# Shaping a helical minibinder against a Sphingobacterium protein

How does a binder cover a long, greasy surface without stranding the charged and polar groups along it? That is the problem posed by this site on a putative mobilization protein from Sphingobacterium, where helices present leucine, isoleucine and methionine among glutamate, glutamine and histidine.

Target sequence: MTDPINIRGRPAKDYPKRLRVVTIKLTESELEELNLMKTQSGMNRMQLIRKKIFASGEVTMVNVKEVLGELSRQGAELGRIGNNLNQLARHANVLAKQGKLHPHVAEELKKMLEEHAAIQKQLDITWRHLLRAIKK

The starting minibinder has 70 residues and meets the target with two helices.

Starting sequence: MLREALRRLVERYREGNREMKENFERIKEVVERIIETADGEDREFYEEALELIKESIERMERFEEFLERL

Modelled complex:
Amino acid sequence: MTDPINIRGRPAKDYPKRLRVVTIKLTESELEELNLMKTQSGMNRMQLIRKKIFASGEVTMVNVKEVLGELSRQGAELGRIGNNLNQLARHANVLAKQGKLHPHVAEELKKMLEEHAAIQKQLDITWRHLLRAIKK
Amino acid sequence: MLREALRRLVERYREGNREMKENFERIKEVVERIIETADGEDREFYEEALELIKESIERMERFEEFLERL
Repeated sequence: MTDPINIRGRPAKDYPKRLRVVTIKLTESELEELNLMKTQSGMNRMQLIRKKIFASGEVTMVNVKEVLGELSRQGAELGRIGNNLNQLARHANVLAKQGKLHPHVAEELKKMLEEHAAIQKQLDITWRHLLRAIKK
Repeated sequence: MLREALRRLVERYREGNREMKENFERIKEVVERIIETADGEDREFYEEALELIKESIERMERFEEFLERL
């Protein structure tokens, strides 16, 4: 069972029960559009409909794990590349001191590295705020 | 609260990723200028760095596409 039915079709334990049914008729074109949205989003139709109509937390609960996974991977990658940028700036400073590179070029690179660090710091702060919210 | 916290995180990542991509495009241009006058091992160092920068820009573009689907 690599794709348990419970995840796709059931609400979380603390959600209100769904007690009412509504039926709609769709044109062939509308059905094709809905199926395309489903394919592109990776959500089942019930989740997709709720997201479009209510902007409800139940659809976002399914997406949250995937979203956090992708954000975490991107954050780790940015951290790794930040280390490489540090080495880049240090090397440029050495070249500038040796007269092999104009000092303005090395300073330009150092400034861009500082901008990278600032952006990453803000992402880290926001990430920590979300993690506190998840622990409920 | 959790839905709102997640929305704020995603929006901050969208803004941060866009700013970072712009910064990396500028870094790419600086590194390309360094390569134009570098030789030997210095040139090889920056040529390797340039490939990593290009890969990072591509990754940020794919990440931007992921965020747009949310």

All structures and effects on binding described here come from computation, not measurement. Each design makes one substitution in the best binder so far, called the reference.

## Design 1: Arg59His

Q: Is predicted binding gained or reduced with Arg59His?

A: Reduced. Arg59, on the binder's second helix, lies against target Glu77. Histidine keeps that contact, though binder Val30 loses touch with target Met112. Being shorter and mostly uncharged, histidine is probably a poorer partner for the carboxylate. The starting binder remains the reference.

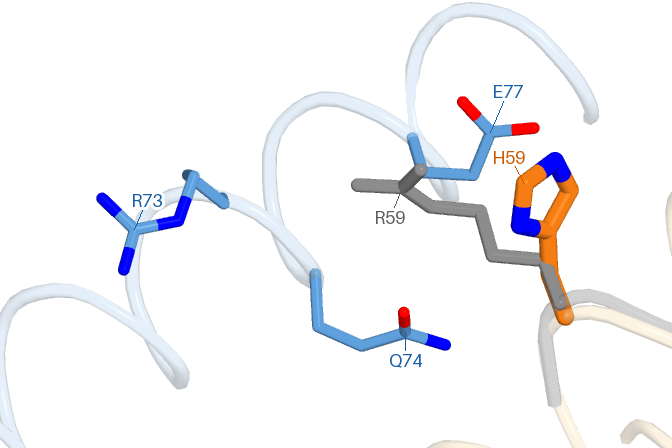
Arg59His beside target Arg73, Gln74 and Glu77, with the old side chain in gray, the new one in orange and target residues in blue. Dashes in these pictures mark polar contacts in a single prediction; the text counts only contacts that most of the models share.

## Design 2: Val30Arg

Q: Does Val30Arg make this a better binder?

A: No, it is predicted to be a far worse one. Val30, on the binder's first helix, nestles against target Leu109 and Met112. With arginine there, the binder cannot be placed reliably, so its contacts are unknown. A long, charged side chain plausibly fits badly on this nonpolar patch. Valine stays.

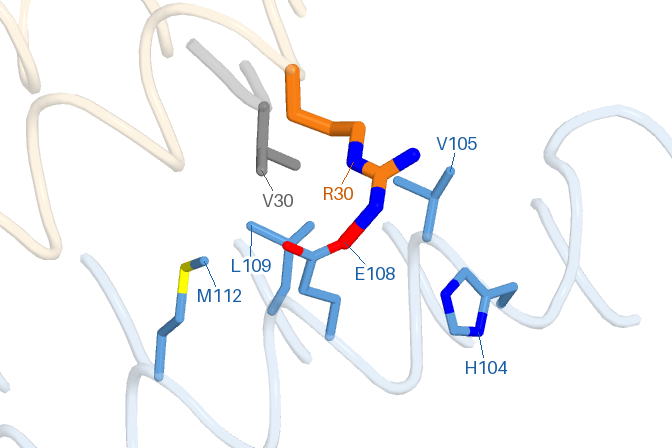
Val30Arg with target His104, Val105, Glu108, Leu109 and Met112.

## Design 3: Ile27Leu

Q: Will Ile27Leu let the binder engage the target more strongly?

A: No, less strongly, by prediction. Ile27, on the binder's first helix, touches target Leu85 and Met112, and leucine adds target Leu88. However, binder Asn23 and Val30 both lose contact with target Met112, and Asn23 hydrogen-bonds to target Glu115 instead. Moving the side chain's branch point may unsettle the neighboring packing, and isoleucine is retained.

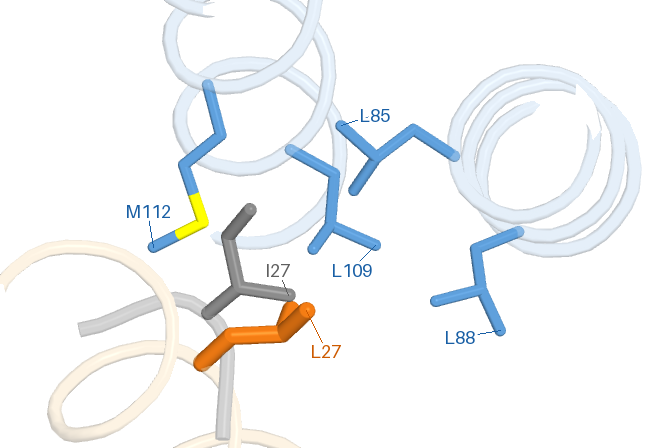
Ile27Leu among target Leu85, Leu88, Leu109 and Met112.

## Design 4: Arg59Ile

Q: If the binder carried Arg59Ile, would its binding get stronger?

A: No, it is expected to weaken greatly. Isoleucine still meets target Glu77 and also reaches Ile81. Elsewhere, binder Asn23 parts from target Met112, and binder Asp42 loses its hydrogen bond to target His91. Extra nonpolar contact apparently cannot replace a positive charge beside the glutamate. The reference is unchanged.

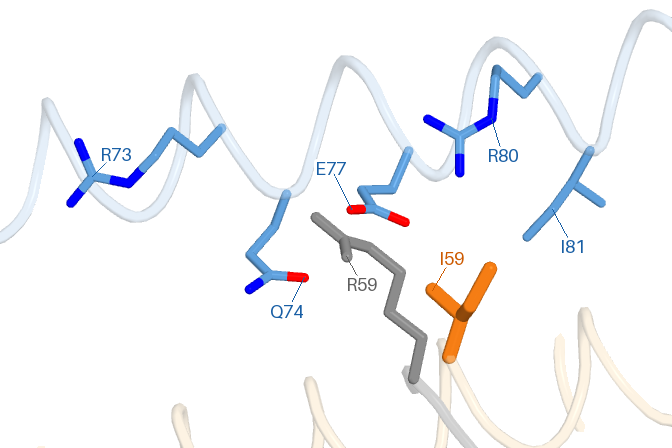
Arg59Ile with target Arg73, Gln74, Glu77, Arg80 and Ile81.

## Design 5: Tyr13Phe

Q: Would Tyr13Phe make the binder better?

A: Probably not; predicted binding looks unchanged. Tyr13, on the binder's first helix, hydrogen-bonds to the backbone of target Leu71. Phenylalanine gives up that bond and a contact with target Trp127, but stays against Leu71, Gln74 and Leu123 and adds Gly75. The hydroxyl seems dispensable in this setting, but with nothing gained, tyrosine stays.

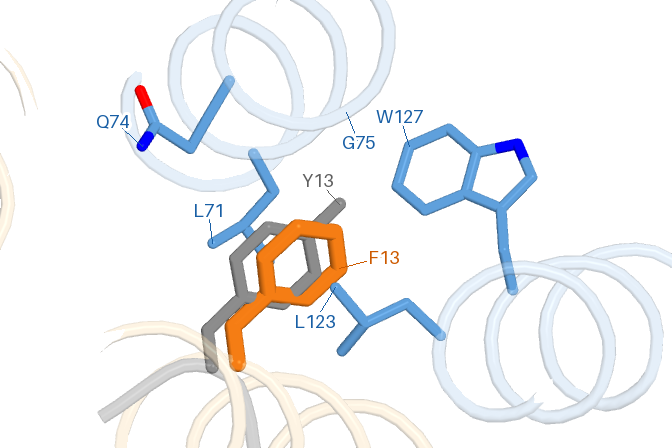
Tyr13Phe among target Leu71, Gln74, Gly75, Leu123 and Trp127.

## Design 6: Arg59Ala

Q: Is predicted binding gained or reduced with Arg59Ala?

A: Sharply reduced. Where arginine rests on target Glu77, alanine only grazes it and Gln74. Distant contacts go too, including the hydrogen bond from binder Tyr46 to target His91. Taken together, the three replacements suggest a preference for a long, positive side chain, with polar histidine costing the least. Arginine is kept.

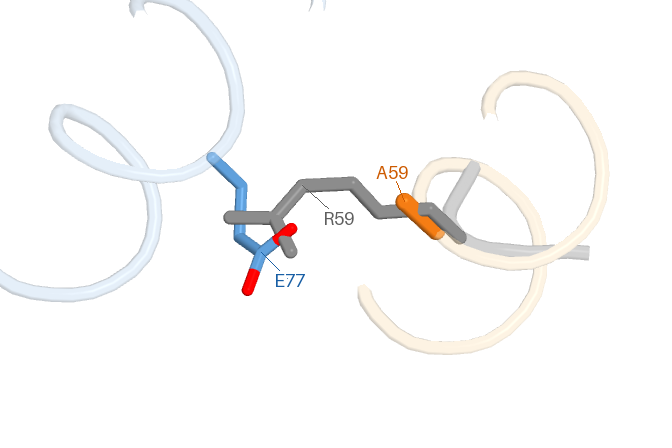
Arg59Ala near target Glu77, with the old binder laid onto the new pose.

## Design 7: Leu2Phe

Q: Does Leu2Phe make this a better binder?

A: No, it is computed to be about the same. Leu2, at the start of the binder's first helix, touches target Ile134, and the larger ring also reaches Val64 and Leu130. Helix ends often fray, which may limit the value of added packing here. The substitution is not carried forward.

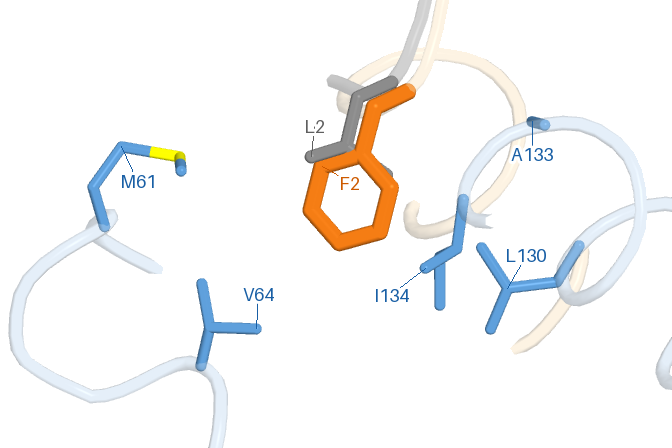
Leu2Phe with target Met61, Val64, Leu130, Ala133 and Ile134.

## Design 8: Glu19Trp

Q: Will Glu19Trp let the binder engage the target more strongly?

A: No, the modelled binding is weaker. Glu19, on the binder's first helix, only brushes target Ile119, and tryptophan does no more. The contacts do not explain the decline, although leaving a large ring exposed in place of a soluble glutamate could contribute. Glutamate remains.

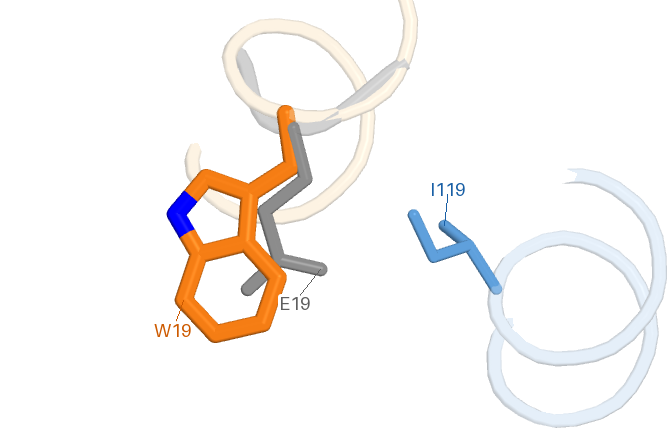
Glu19Trp beside target Ile119.

## Design 9: Met60Tyr

Q: If the binder carried Met60Tyr, would its binding get stronger?

A: Yes, it is predicted to get stronger. Met60, on the binder's second helix, scarcely reaches target Gln74 and Leu78, whereas tyrosine settles against Leu78. A rigid ring probably fills this space better than a flexible chain. Contacts also rearrange along the first helix: binder Glu19 now meets target Ile119, for example, while binder Leu2 leaves target Ile134. This design becomes the reference.

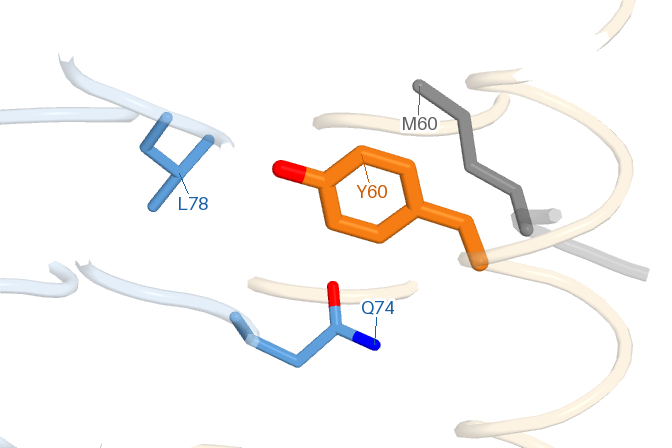
Met60Tyr beside target Gln74 and Leu78.

## Design 10: Arg12Met

Q: Would Arg12Met make the binder better?

A: Probably not; the prediction looks far worse. In the new reference, Arg12 on the binder's first helix makes only glancing contact with target Thr126, as does methionine, so local contacts do not explain the drop. Farther away, hydrogen bonds vanish between binder Asn23 and target His116, and between binder Tyr46 and target His91. The effect may be indirect, and arginine stays.

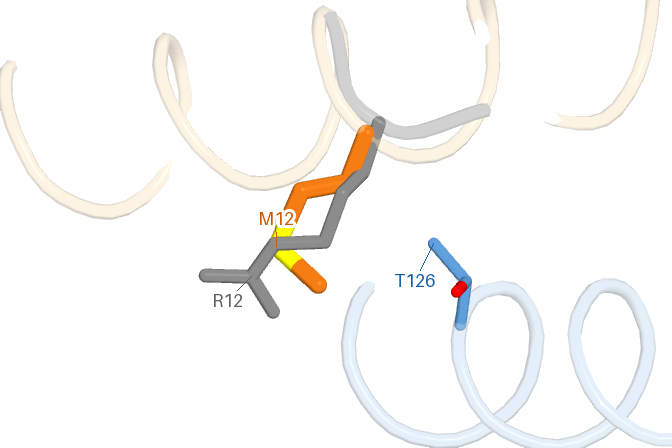
Arg12Met near target Thr126.

## Design 11: Val30Ile

Q: Is predicted binding gained or reduced with Val30Ile?

A: Neither; it is essentially unchanged. Binder Val30 now touches target Glu108, Leu109 and Met112. Isoleucine keeps the first two contacts, while binder Arg26 loses its salt bridge to target Glu115. The position seems to tolerate a slightly larger nonpolar group far better than it does arginine. The reference keeps valine.

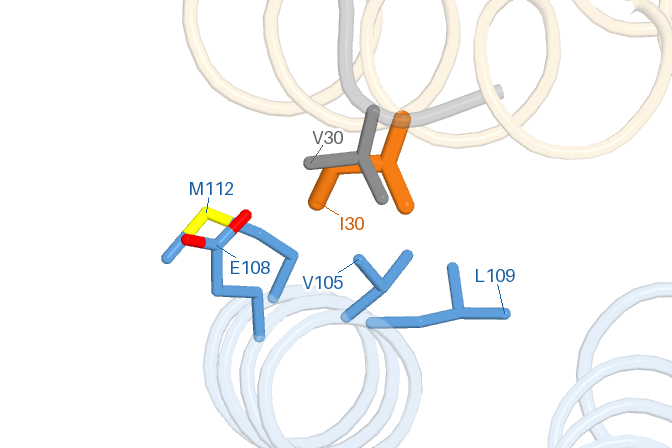
Val30Ile with target Val105, Glu108, Leu109 and Met112.

## Design 12: Val31Ile

Q: Does Val31Ile make this a better binder?

A: No, it is predicted to be much the same. Val31, on the binder's first helix, hardly reaches target Leu88, and the same is true of isoleucine. One more carbon appears too little to close the gap, so the reference stands.

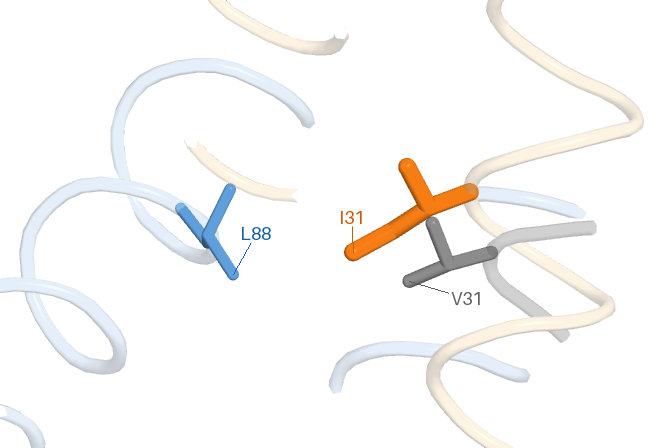
Val31Ile near target Leu88.

## Design 13: Asn17Gln

Q: Will Asn17Gln let the binder engage the target more strongly?

A: No, it is expected to bind about as strongly. Asn17, on the binder's first helix, skims target Leu123, while the longer glutamine hydrogen-bonds to target Gln74. That bond may only repay the cost of taking both amides away from water. Asparagine is retained.

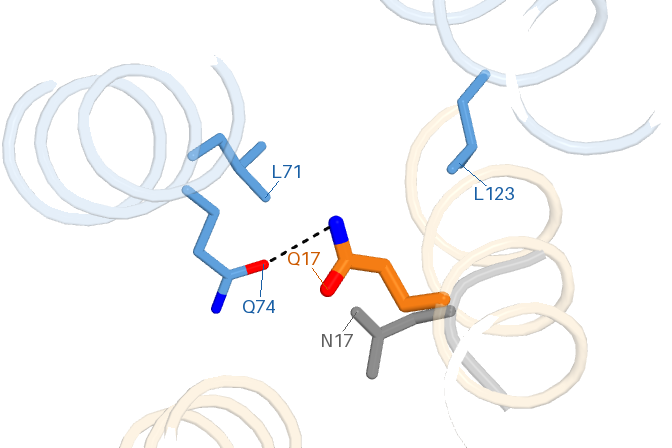
Asn17Gln with target Leu71, Gln74 and Leu123.

## Design 14: Ile27Arg

Q: If the binder carried Ile27Arg, would its binding get stronger?

A: No, predicted binding would weaken greatly. Arginine keeps isoleucine's contact with target Met112 and forms salt bridges to target Glu108 and Glu115. Yet the binder shifts, and its Asn23 loses both a hydrogen bond to target His116 and its packing against His116 and Ile119. The salt bridges seem to come at the expense of the surrounding fit. Isoleucine stays.

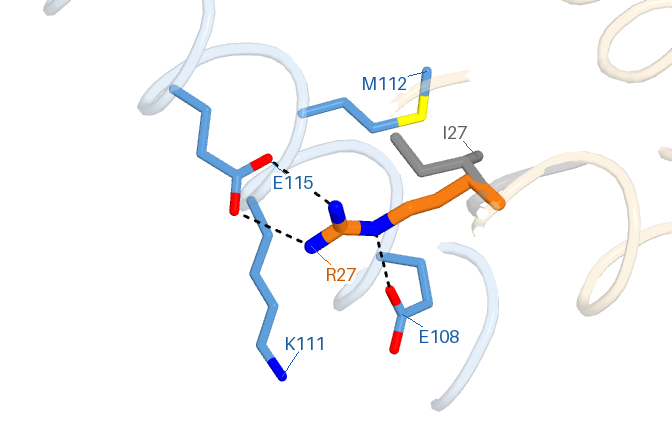
Ile27Arg with target Glu108, Lys111, Met112 and Glu115, the old binder overlaid on the new pose.

## Design 15: Asp42Glu

Q: Would Asp42Glu make the binder better?

A: Probably not; computed binding looks worse. Asp42, on the binder's second helix, hydrogen-bonds to target His91 and lies against both it and Leu95. With glutamate the binder repositions, and the side chain merely grazes target Lys100 and His102. Since the charge is the same, aspartate's shorter reach is probably what suits this spot. It is kept.

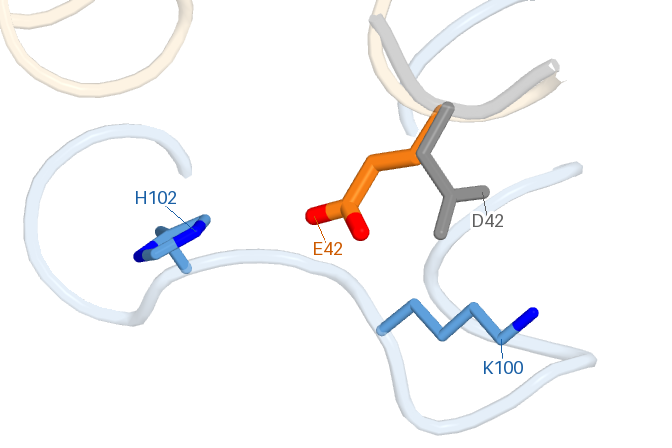
Asp42Glu near target Lys100 and His102, the old binder overlaid on the new pose.

## Design 16: Phe63Thr

Q: Is predicted binding gained or reduced with Phe63Thr?

A: Gained. Phe63, on the binder's second helix, leans on target Glu70, Leu71 and Gln74. Threonine hydrogen-bonds to both Glu70 and Gln74. Nearby, binder Asn17 gains a hydrogen bond to target Gln74, binder Tyr60 packs against that same glutamine, and binder Arg59 reaches target Leu78. A small hydroxyl side chain likely suits this polar patch and lets its neighbors close in. This design, which retains Tyr60, becomes the reference.

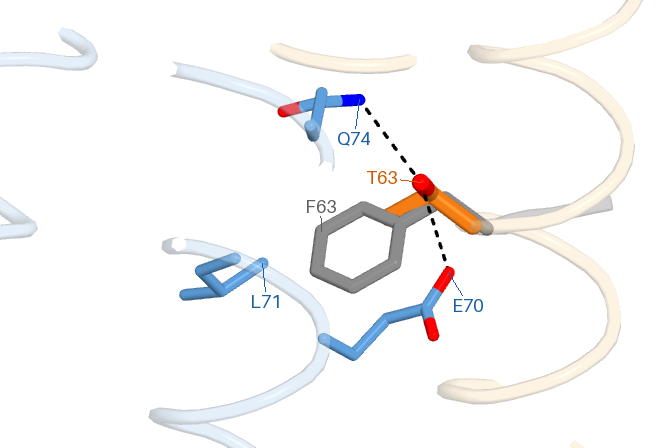
Phe63Thr beside target Glu70, Leu71 and Gln74.

## Design 17: Ala49Met

Q: Does Ala49Met make this a better binder?

A: No, the prediction is about level. Ala49, on the binder's second helix, has only faint contact with target Leu88. Methionine extends onto target Asn84 and Leu88, and binder Val31 also meets that leucine. Holding a flexible chain still may offset the added packing. Alanine remains.

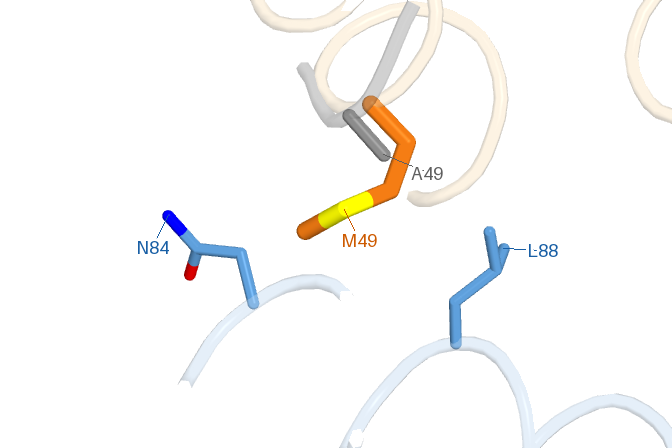
Ala49Met beside target Asn84 and Leu88.

## Design 18: Phe66Ile

Q: Will Phe66Ile let the binder engage the target more strongly?

A: No, about as strongly, as modelled. Phe66, late in the binder's second helix, covers target Glu66, Val67 and Glu70; isoleucine trades the first of these for Leu71. Binder Tyr13 gains contacts with target Trp127 and Leu130, but both it and binder Asn17 lose hydrogen bonds to target Gln74. These changes may cancel, and phenylalanine stays.

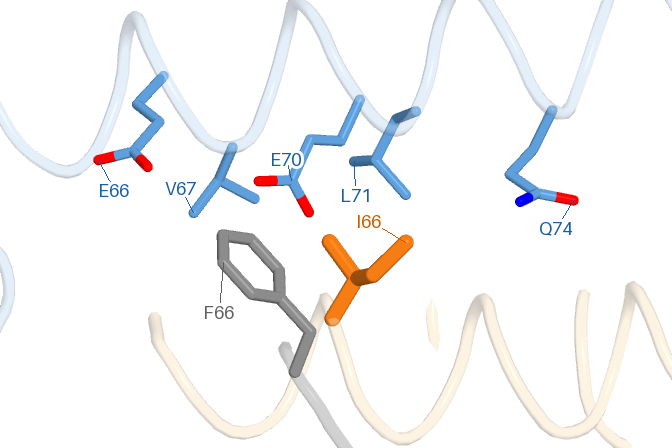
Phe66Ile with target Glu66, Val67, Glu70, Leu71 and Gln74.

## The resulting binder

The best overall is design 16, which carries Met60Tyr and Phe63Thr. It is predicted to bind far better than the starting binder, and its interface is modelled with confidence.

Final sequence: MLREALRRLVERYREGNREMKENFERIKEVVERIIETADGEDREFYEEALELIKESIERYERTEEFLERL

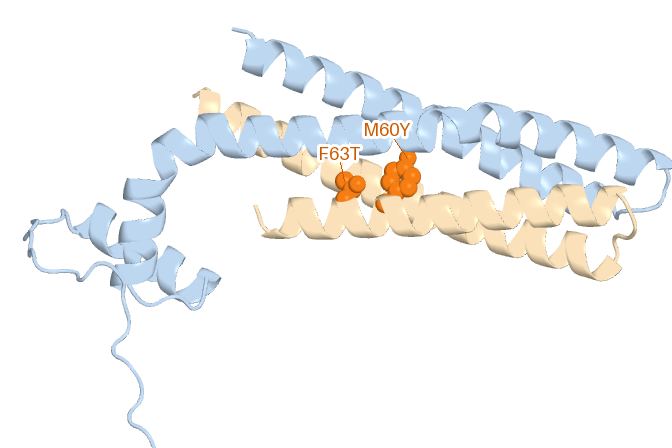
The whole final complex, with the target in pale blue, the binder in pale orange, and the Met60Tyr and Phe63Thr side chains as orange spheres.

## What this target wants

The predictions favor a long nonpolar face with carefully placed polar partners. Binder Leu6, Leu9, Met20, Phe24, Ile34, Phe45 and Tyr46 supply much of the modelled packing, though none is tested by substitution. On the binder's first helix, either tyrosine or phenylalanine serves at 13, isoleucine is preferred at 27, and valine or isoleucine fits at 30. Arginine is favored over methionine at 12, for unclear reasons.

On the second helix, the predictions favor a short aspartate at 42 for target His91 and arginine at 59, which forms a salt bridge with target Glu77 in the final complex. Both gains arise around target Gln74: an aromatic tyrosine at 60 against target Leu78, and a small, hydrogen-bonding threonine at 63 facing target Glu70 and Gln74.

The predictions argue against arginine at binder positions 27 and 30, a neutral replacement at 59, a longer acid at 42 and tryptophan at 19. An added contact or salt bridge is not enough by itself: the favored side chains match the local chemistry while preserving the fit along both helices.